User: The target is the CRISPR-associated endoribonuclease Cas2 from an unclassified Cenarchaeum.

Target sequence: MRNRYIVCYDVADPKRLHKTYKKMNGYGDPVQYSVFQCELSDMELLYMQDDLNGILNLQEDRVLIVNTGPSGNDISKHISTIGAPLKSRGDSAIII

Starting nanobody, numbered sequentially along the chain: QVQLVESGGGLVQAGGSLKVSCAASGRTDEIKAMAWFRQAPGKEREFVSGIVGGFPTVYADSVKGRFTISRDNTKNTVSLQMDSLKPEDTAVYYCAARVKGSSGGDDESSFDYWGQGTQVTVSS

Computed backbone of the complex, before any changes:
């Protein structure tokens, strides 16, 4: 079973920030800078956390992971946007 | 050179509780993540729960709210407290570890070390 997650990170160091961005493209699609939408199984979530643990400084950086439920759920009704839309890859549900 | 030994399996009635433990020995300083898997007869092995330092524990949906994974770093032990057990939880439970130091390879690797498993049987 796969769930859809919104992953937000705040990374203090520019080099770690770049590595984090690059890594997150392997797990999901950017929604906006430092915010990704990911469809993950439980094992993939554990792998993502392990990869981030290897990059982040947990004393200075933070990551928010929001579980929005099974990937088949329509979460668009819970999402509002203001301003210019961000383009994302079109192989999954586009939230914005 | 990591060895994993599970213990604490047994027979329990539905609705009961059981705690399985996994003791790690050898180069335990290399362990990045630990997890529990299970395999019922005739089924594929499935992920149950996992733990990575500094991050929230992960649970399969089928066990969420009933199982609790914990780690005692001073004893190099990972435990799985299983509450509200059901007959479908009957399986061999395996401990697995993922280690760091896989340089030059894939940044994401499968679990590198596995225990021999401990049988958990839940009778109705």
């Amino acid at each position: 079973m796969r769930n859809r997650y919104i992953v937000c990170y705040d990374v203090a160091d520019p080099k770690r920030l770049h590595k984090t961005y690059k890594k997150m493209n392997g797990y999901g699609d950017p929604v906006q800078y430092s915010v990704f939408q990911c469809e993950l199984s439980d094992m993939e979530l554990l792998y993502m956390q392990d990869d981030l643990n290897g990059i982040l400084n947990l004393q200075e950086d933070r990551v928010l992971i929001v579980n929005t439920g099974p990937s088949g759920n329509d979460i668009s009704k819970h999402i509002s946007t203001i301003g210019a839309p961000l383009k994302s890859r079109g192989d999954s549900a586009i939230i914005i | 050179q990591v060895q994993l030994v599970e213990s604490g399996g047994g027979l329990v009635q539905a609705g009961g509780s059981l705690k399985v433990s996994c003791a790690a020995s050898g180069r335990t300083d290399e362990i990045k993540a630990m997890a529990w898997f299970r395999q019922a007869p005739g089924k594929e092995r499935e992920f149950v729960s996992g733990i990575v330092g500094g991050f929230p524990t992960v649970y399969a949906d089928s066990v969420k709210g009933r199982f609790t994974i914990s780690r005692d770093n001073t004893k190099n032990t990972v435990s799985l407290q299983m509450d509200s057990l059901k007959p479908e939880d009957t399986a061999v439970y395996y401990c697995a570890a993922r280690v760091k130091g896989s340089s030059g390879g894939d940044d994401e690797s499968s679990f590198d070390y596995w225990g021999q498993g401990t049988q958990v049987t839940v009778s109705s």

Reply: All structures and binding outcomes here are computed predictions, not measurements.

User: The first step is V58L/R98A, in the binder's CDR2 and CDR3. The starting design has no reliable placement on the target, so neither residue has known contacts. Is this variant a stronger binder?

Reply: No, it is predicted to be weaker. It cannot be placed reliably either, so contacts don't explain the loss, and either substitution could be responsible. The starting design remains the template, the best design so far, on which each step builds.

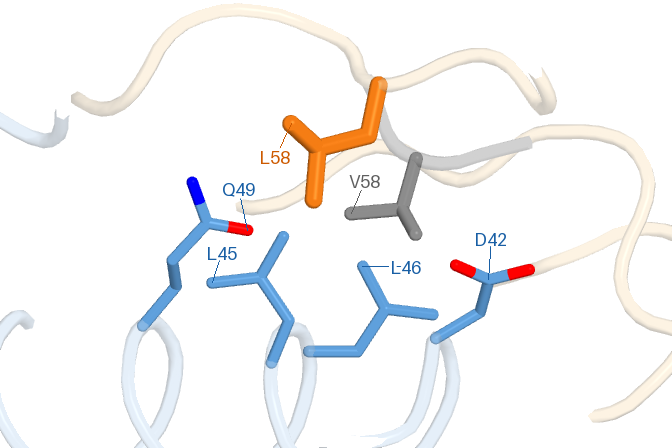
V58L, with the old side chain in gray, the new one in orange and target residues D42, L45, L46 and Q49 in blue. Only one of the repeated predictions is pictured each time, with dashes for its possible hydrogen bonds; the discussion ignores those that don't recur across predictions.

User: Would V58I alone, at that same CDR2 position, hurt how this binder sticks to the target?

Reply: No, the prediction shows no real effect. Isoleucine adds a carbon while keeping valine's branched shape, and the binder's placement stays uncertain. The template keeps V58.

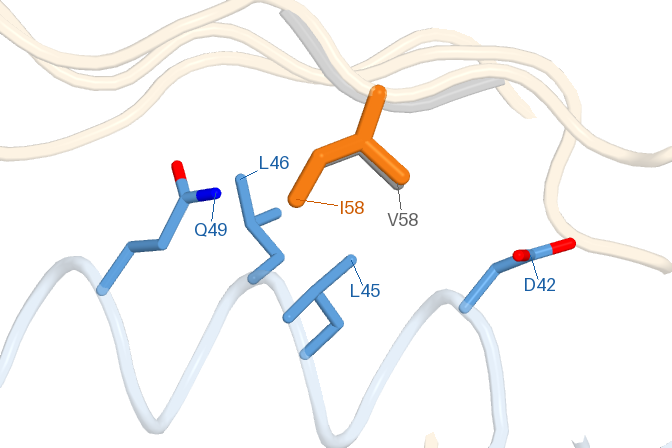
V58I beside target residues D42, L45, L46 and Q49.

User: F55, also in CDR2, has no assignable contacts either. How would binding shift if the binder took on F55W?

Reply: It is predicted to strengthen greatly, and the binder now has a well-defined position. W55 lies against target residues Q49, L52, N53, L56 and V63, where a helix, a loop and a strand meet, and hydrogen bonds to N53. The larger ring probably covers this partly hydrophobic patch better, and its NH provides a donor that phenylalanine lacks. This variant becomes the template.

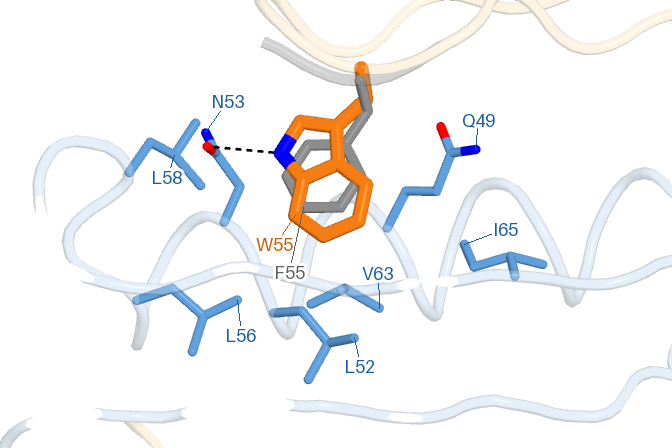
F55W among target residues Q49, L52, N53, L56, L58, V63 and I65.

User: W55F/E108L replaces that tryptophan along with E108 in CDR3, which only grazes the target's Y47. Is this a worse binder than the template?

Reply: Yes, it is predicted to bind far worse. F55 meets target Q49, L52, N53 and L58, but loses L56, V63 and the hydrogen bond. L108 just brushes target M43, and the binder's V52 comes away from Q49. The smaller ring is the likelier cause, though this pair doesn't isolate it. Neither substitution is kept.

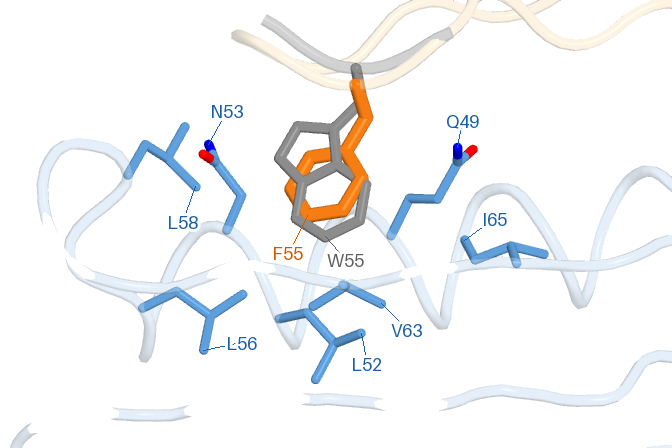
W55F with target residues including Q49, N53, L56 and V63.

User: In the template, V58 rests against D42, L45 and L46 on the target helix. Is the V58F variant a poorer binder?

Reply: Yes, a far poorer one in the prediction, and it no longer has a dependable placement. There are no new contacts to read, but a phenyl ring may be too bulky for the space against the helix. V58 stays.

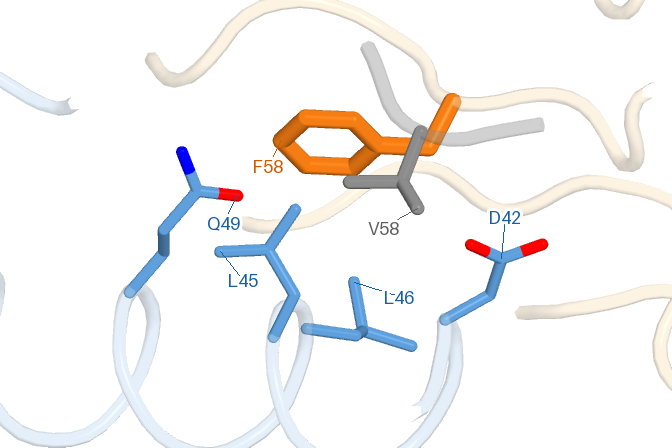
V58F near target residues D42, L45, L46 and Q49.

User: M34V/V58I changes that same valine and also M34 in CDR1, which has no consistent target contact. Does this variant still hold onto the target as well as before?

Reply: Yes, and it is expected to hold on better. I58 keeps target D42, L45 and L46 and also reaches Q49. V34 lightly touches L46, and the binder's F111 now settles against that leucine too. Isoleucine may fill spare room without phenylalanine's bulk. However, V58I alone makes no clear difference in the starting design, so the gain could come from V34 or depend on having W55. Both substitutions enter the template.

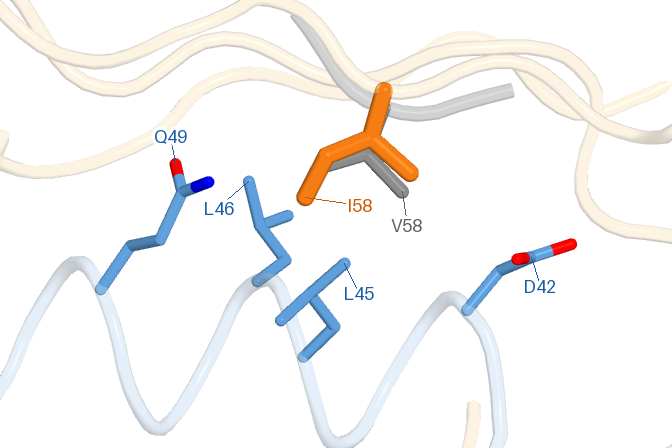
V58I alongside target residues D42, L45, L46 and Q49.

User: W55 still contacts target Q49, L52, N53, L56 and V63, with its hydrogen bond to N53. Is the variant with W55F alone a stronger binder?

Reply: No, it is predicted to be much weaker. Phenylalanine again picks up target L58 while giving up L56, V63 and the hydrogen bond. This time the loss belongs to position 55, although the shares owed to packing and hydrogen bonding can't be separated. W55 stays.

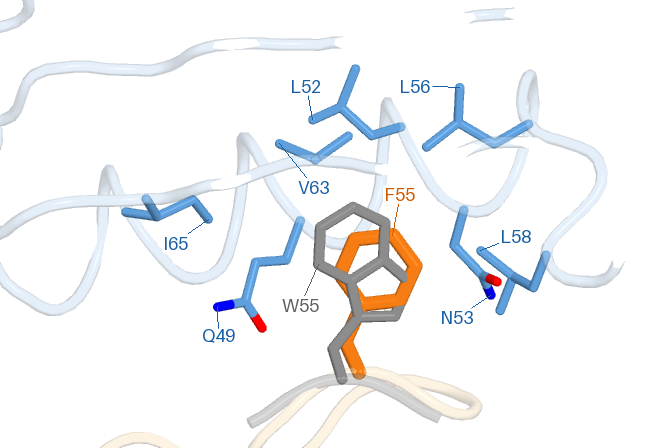
W55F against target residues including L52, N53, L56 and V63.

User: The binder's A35, in CDR1, makes only glancing contact with target L46, and S110, in CDR3, lies against target Y47. Would A35F/S110I hurt binding?

Reply: Yes, it's predicted to hurt. F35 presses against target M43, L46 and Y47, while I110 only skims D51. The binder's R98 and D112 gain hydrogen bonds to Y47, with R98 reaching its backbone. But the binder's V52 and P56 lose their hold on target Q49, and F111 leaves L46. The added bulk seems to shift the binder on the helix, so the new contacts cost existing ones. Neither substitution can be blamed alone, and the template stands.

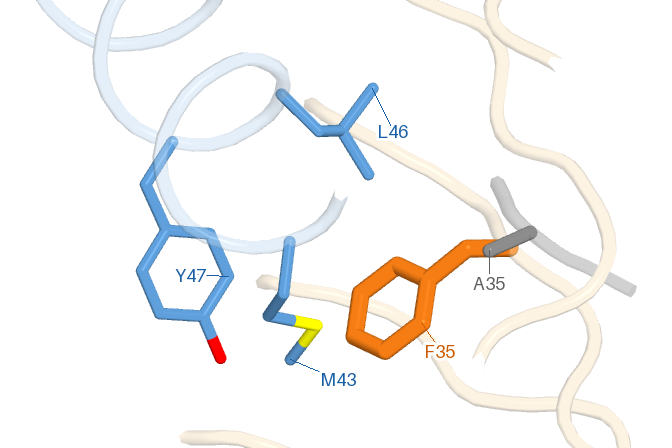
A35F with target residues M43, L46 and Y47.

User: How would binding shift with S110G, which removes the serine side chain lying against target Y47?

Reply: It is predicted to strengthen. G110 hydrogen bonds to Y47 through its backbone. Elsewhere in CDR3, R98 now rests on target D50 and D106 hydrogen bonds to target S41. Glycine's small size and backbone freedom probably let the loop sit closer. S110G joins the template.

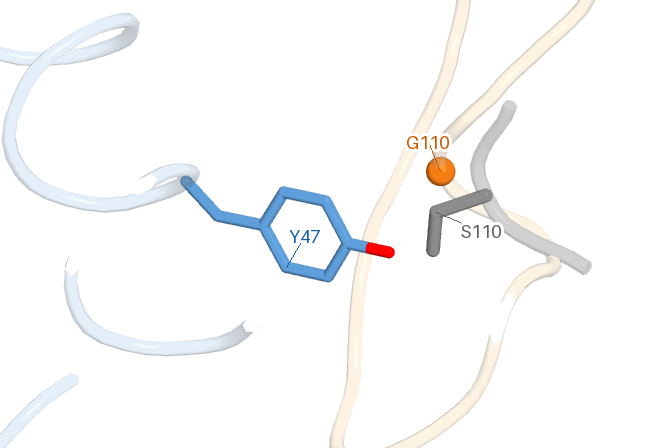
S110G beside target residue Y47.

User: Its CDR3 neighbor F111 contacts target L46 and Y47. Is the binder worse after F111L?

Reply: No, its predicted binding is about the same. L111 keeps Y47 but not L46, and the binder's hydrogen bonds from D106 to S41 and G110 to Y47 disappear. Meanwhile its A33 gains target D50 and W55 gains target L58, which may compensate. The template keeps F111.

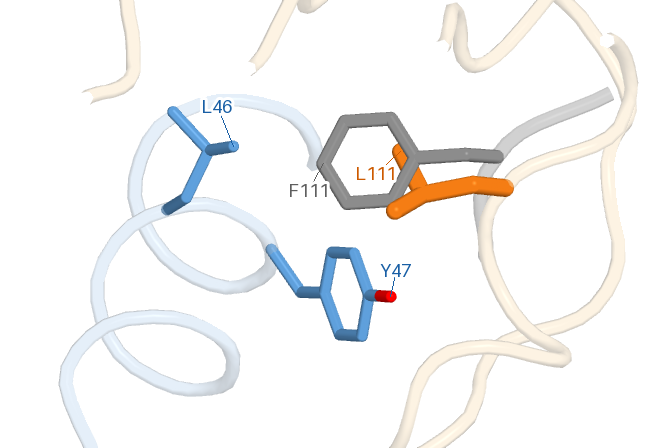
F111L with target residues L46 and Y47.

User: In this template, W55 reaches target I65 as well as its earlier partners. Is the W55F variant a poorer binder here?

Reply: Yes, it is modelled as far poorer. F55 touches target Q49, L52, N53 and L58, without L56, V63, I65 or the N53 hydrogen bond. The binder's framework F47 gains target L46, while D106 loses its bond to S41. The improvements elsewhere apparently cannot replace tryptophan's reach and polar NH, so W55 remains.

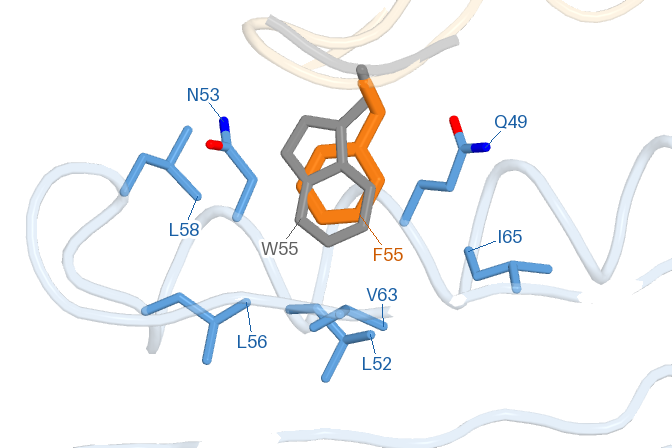
W55F among target residues including N53, L56, V63 and I65.

User: G110L puts a side chain on the glycine whose backbone bonds to target Y47. Does this variant still hold on as well as before?

Reply: No, it is expected to hold on less well. L110 only grazes Y47, and the backbone bond is gone. The binder's R98 loses its packing against D50, and D106 moves away from target S41 and E44. This largely undoes the contacts gained with glycine, suggesting that a side chain here keeps CDR3 from settling. G110 stays.

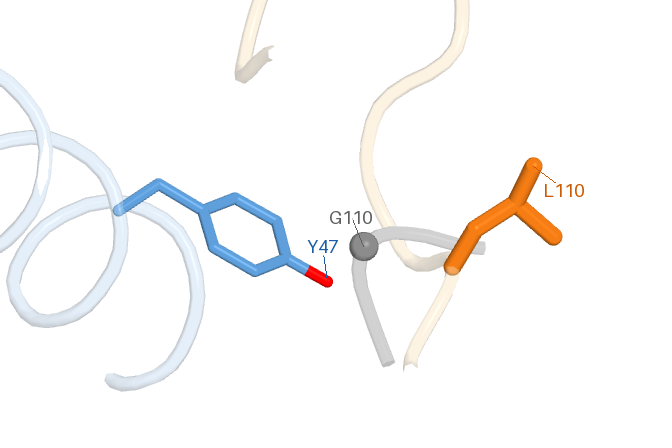
G110L next to target residue Y47.

User: P56K/I58L alters CDR2, where the P56 backbone hydrogen bonds to target Q49 and I58 sits against D42, L45, L46 and Q49. Is this variant a stronger binder?

Reply: No, it is predicted to be far weaker, with no trustworthy placement. Losing proline may loosen the loop that presents W55, or leucine's different branching may fit the helix poorly. Both variants containing L58 fare worse, but each carries another substitution, so the cause stays open. The template is unchanged.

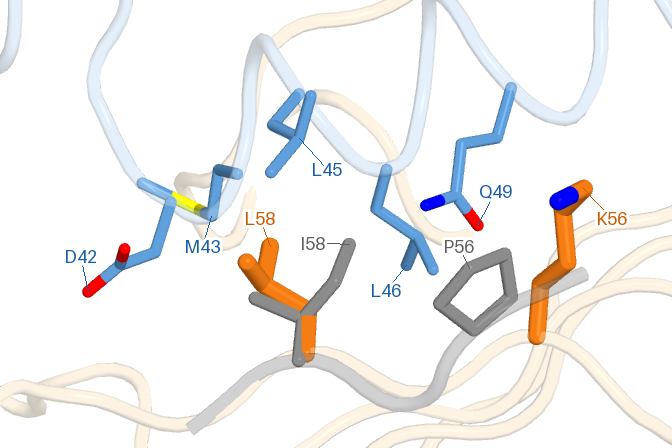
P56K/I58L laid onto the template's pose, with target residues D42, M43, L45, L46 and Q49.

User: G105 in CDR3 only brushes target E44 and Y47. Would G105R hurt how the binder sticks?

Reply: No, the prediction suggests no real effect. R105 touches the same residues just as lightly and forms no salt bridge with E44. It probably stays mostly in solvent, where its charge adds little. The substitution is not carried forward.

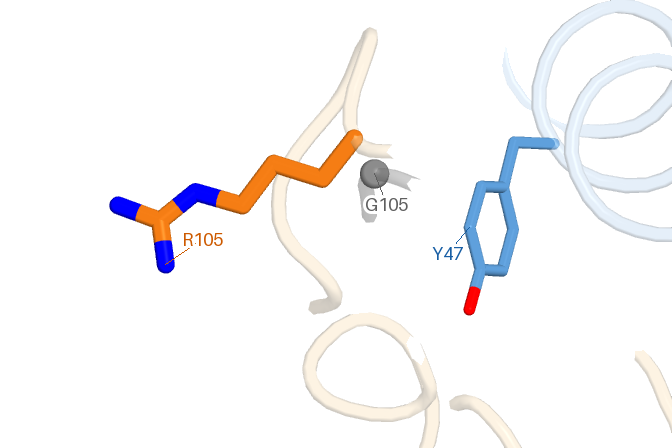
G105R near target residue Y47.

User: D106 in CDR3 forms a salt bridge with target R2 and a hydrogen bond with S41, but also lies against the similarly charged E44. How would binding shift with D106S?

Reply: Predicted binding hardly shifts. S106 makes only faint contact with target M43 and E44, and W55 gains target L58. Relief from charge repulsion may offset the lost polar bonds. The template keeps D106.

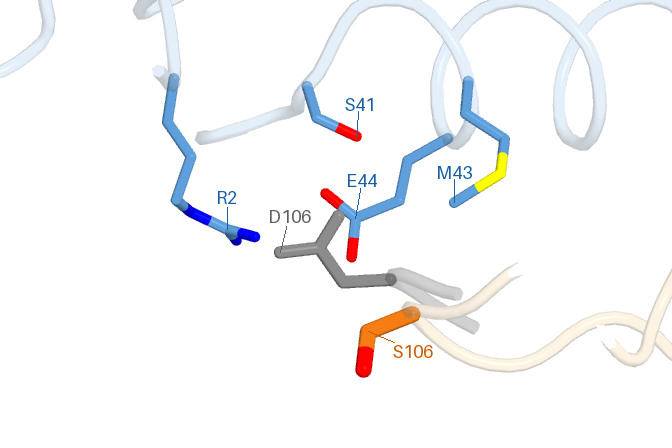
D106S with target residues R2, S41, M43 and E44.

User: F111M swaps the ring against target L46 and Y47 for a flexible side chain. Is this a worse binder than the template?

Reply: No, it is computed to bind about the same. Like leucine, M111 keeps only Y47, and the hydrogen bonds from D106 to S41 and G110 to Y47 are lost. In exchange, the binder's A33 meets target D50, S103 bonds to target K23, and the G104 backbone bonds to target D51. CDR3 seems able to rearrange around different hydrophobic residues here. F111 stays.

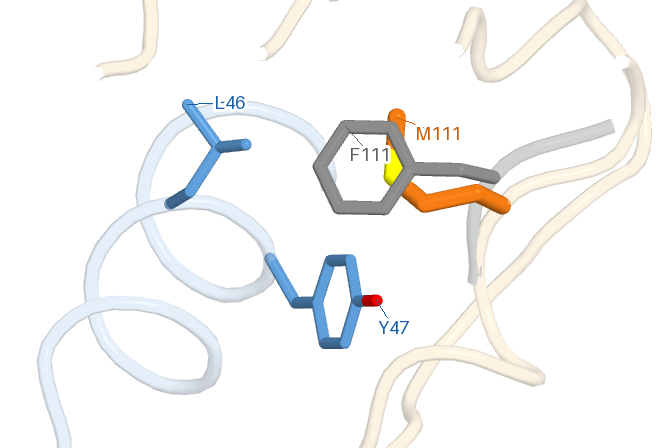
F111M beside target residues L46 and Y47.

User: Which design is best overall?

Reply: The current template, carrying M34V/F55W/V58I/S110G. It is predicted to bind far better than the start, and its interface is modelled with confidence.

Final sequence: QVQLVESGGGLVQAGGSLKVSCAASGRTDEIKAVAWFRQAPGKEREFVSGIVGGWPTIYADSVKGRFTISRDNTKNTVSLQMDSLKPEDTAVYYCAARVKGSSGGDDESGFDYWGQGTQVTVSS

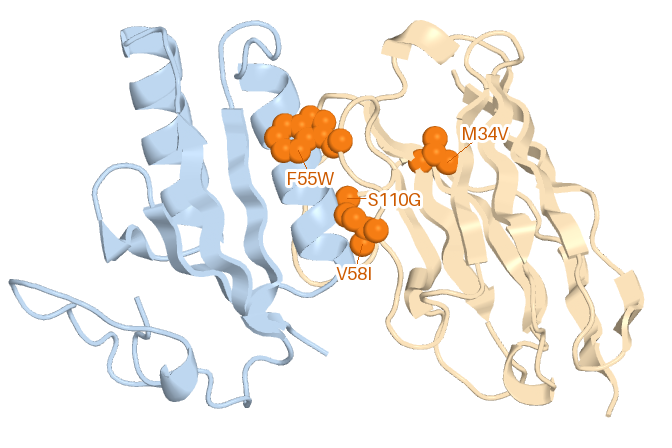
The final complex, with the target in pale blue, the binder in pale orange and side chains that differ from the start as orange spheres.

User: What does this target want from a binder?

Reply: The predictions favor covering the target helix from D42 to N53. The clearest preference is tryptophan at binder position 55, hydrogen bonding to target N53 and reaching the hydrophobic L52, L56, V63 and I65. Nearby, the binder's P56 backbone bonds to Q49, while V52 and a compact, branched residue at 58 lie along the helix. The best design has isoleucine there, together with V34.

In CDR3, the predictions favor glycine at 110, with its backbone bonded to target Y47, and accept phenylalanine, leucine or methionine at 111. They are indifferent to the substitutions tried at 105 and 106. In the final model, the binder's framework F37 and F47 cover target M43, K32 pairs with the acidic D50, and R98 pairs with D50 and D51, though no step tests these residues alone.

The predictions argue against phenylalanine at 55 or 58 and leucine at 110, and also against the combinations V58L/R98A, A35F/S110I and P56K/I58L.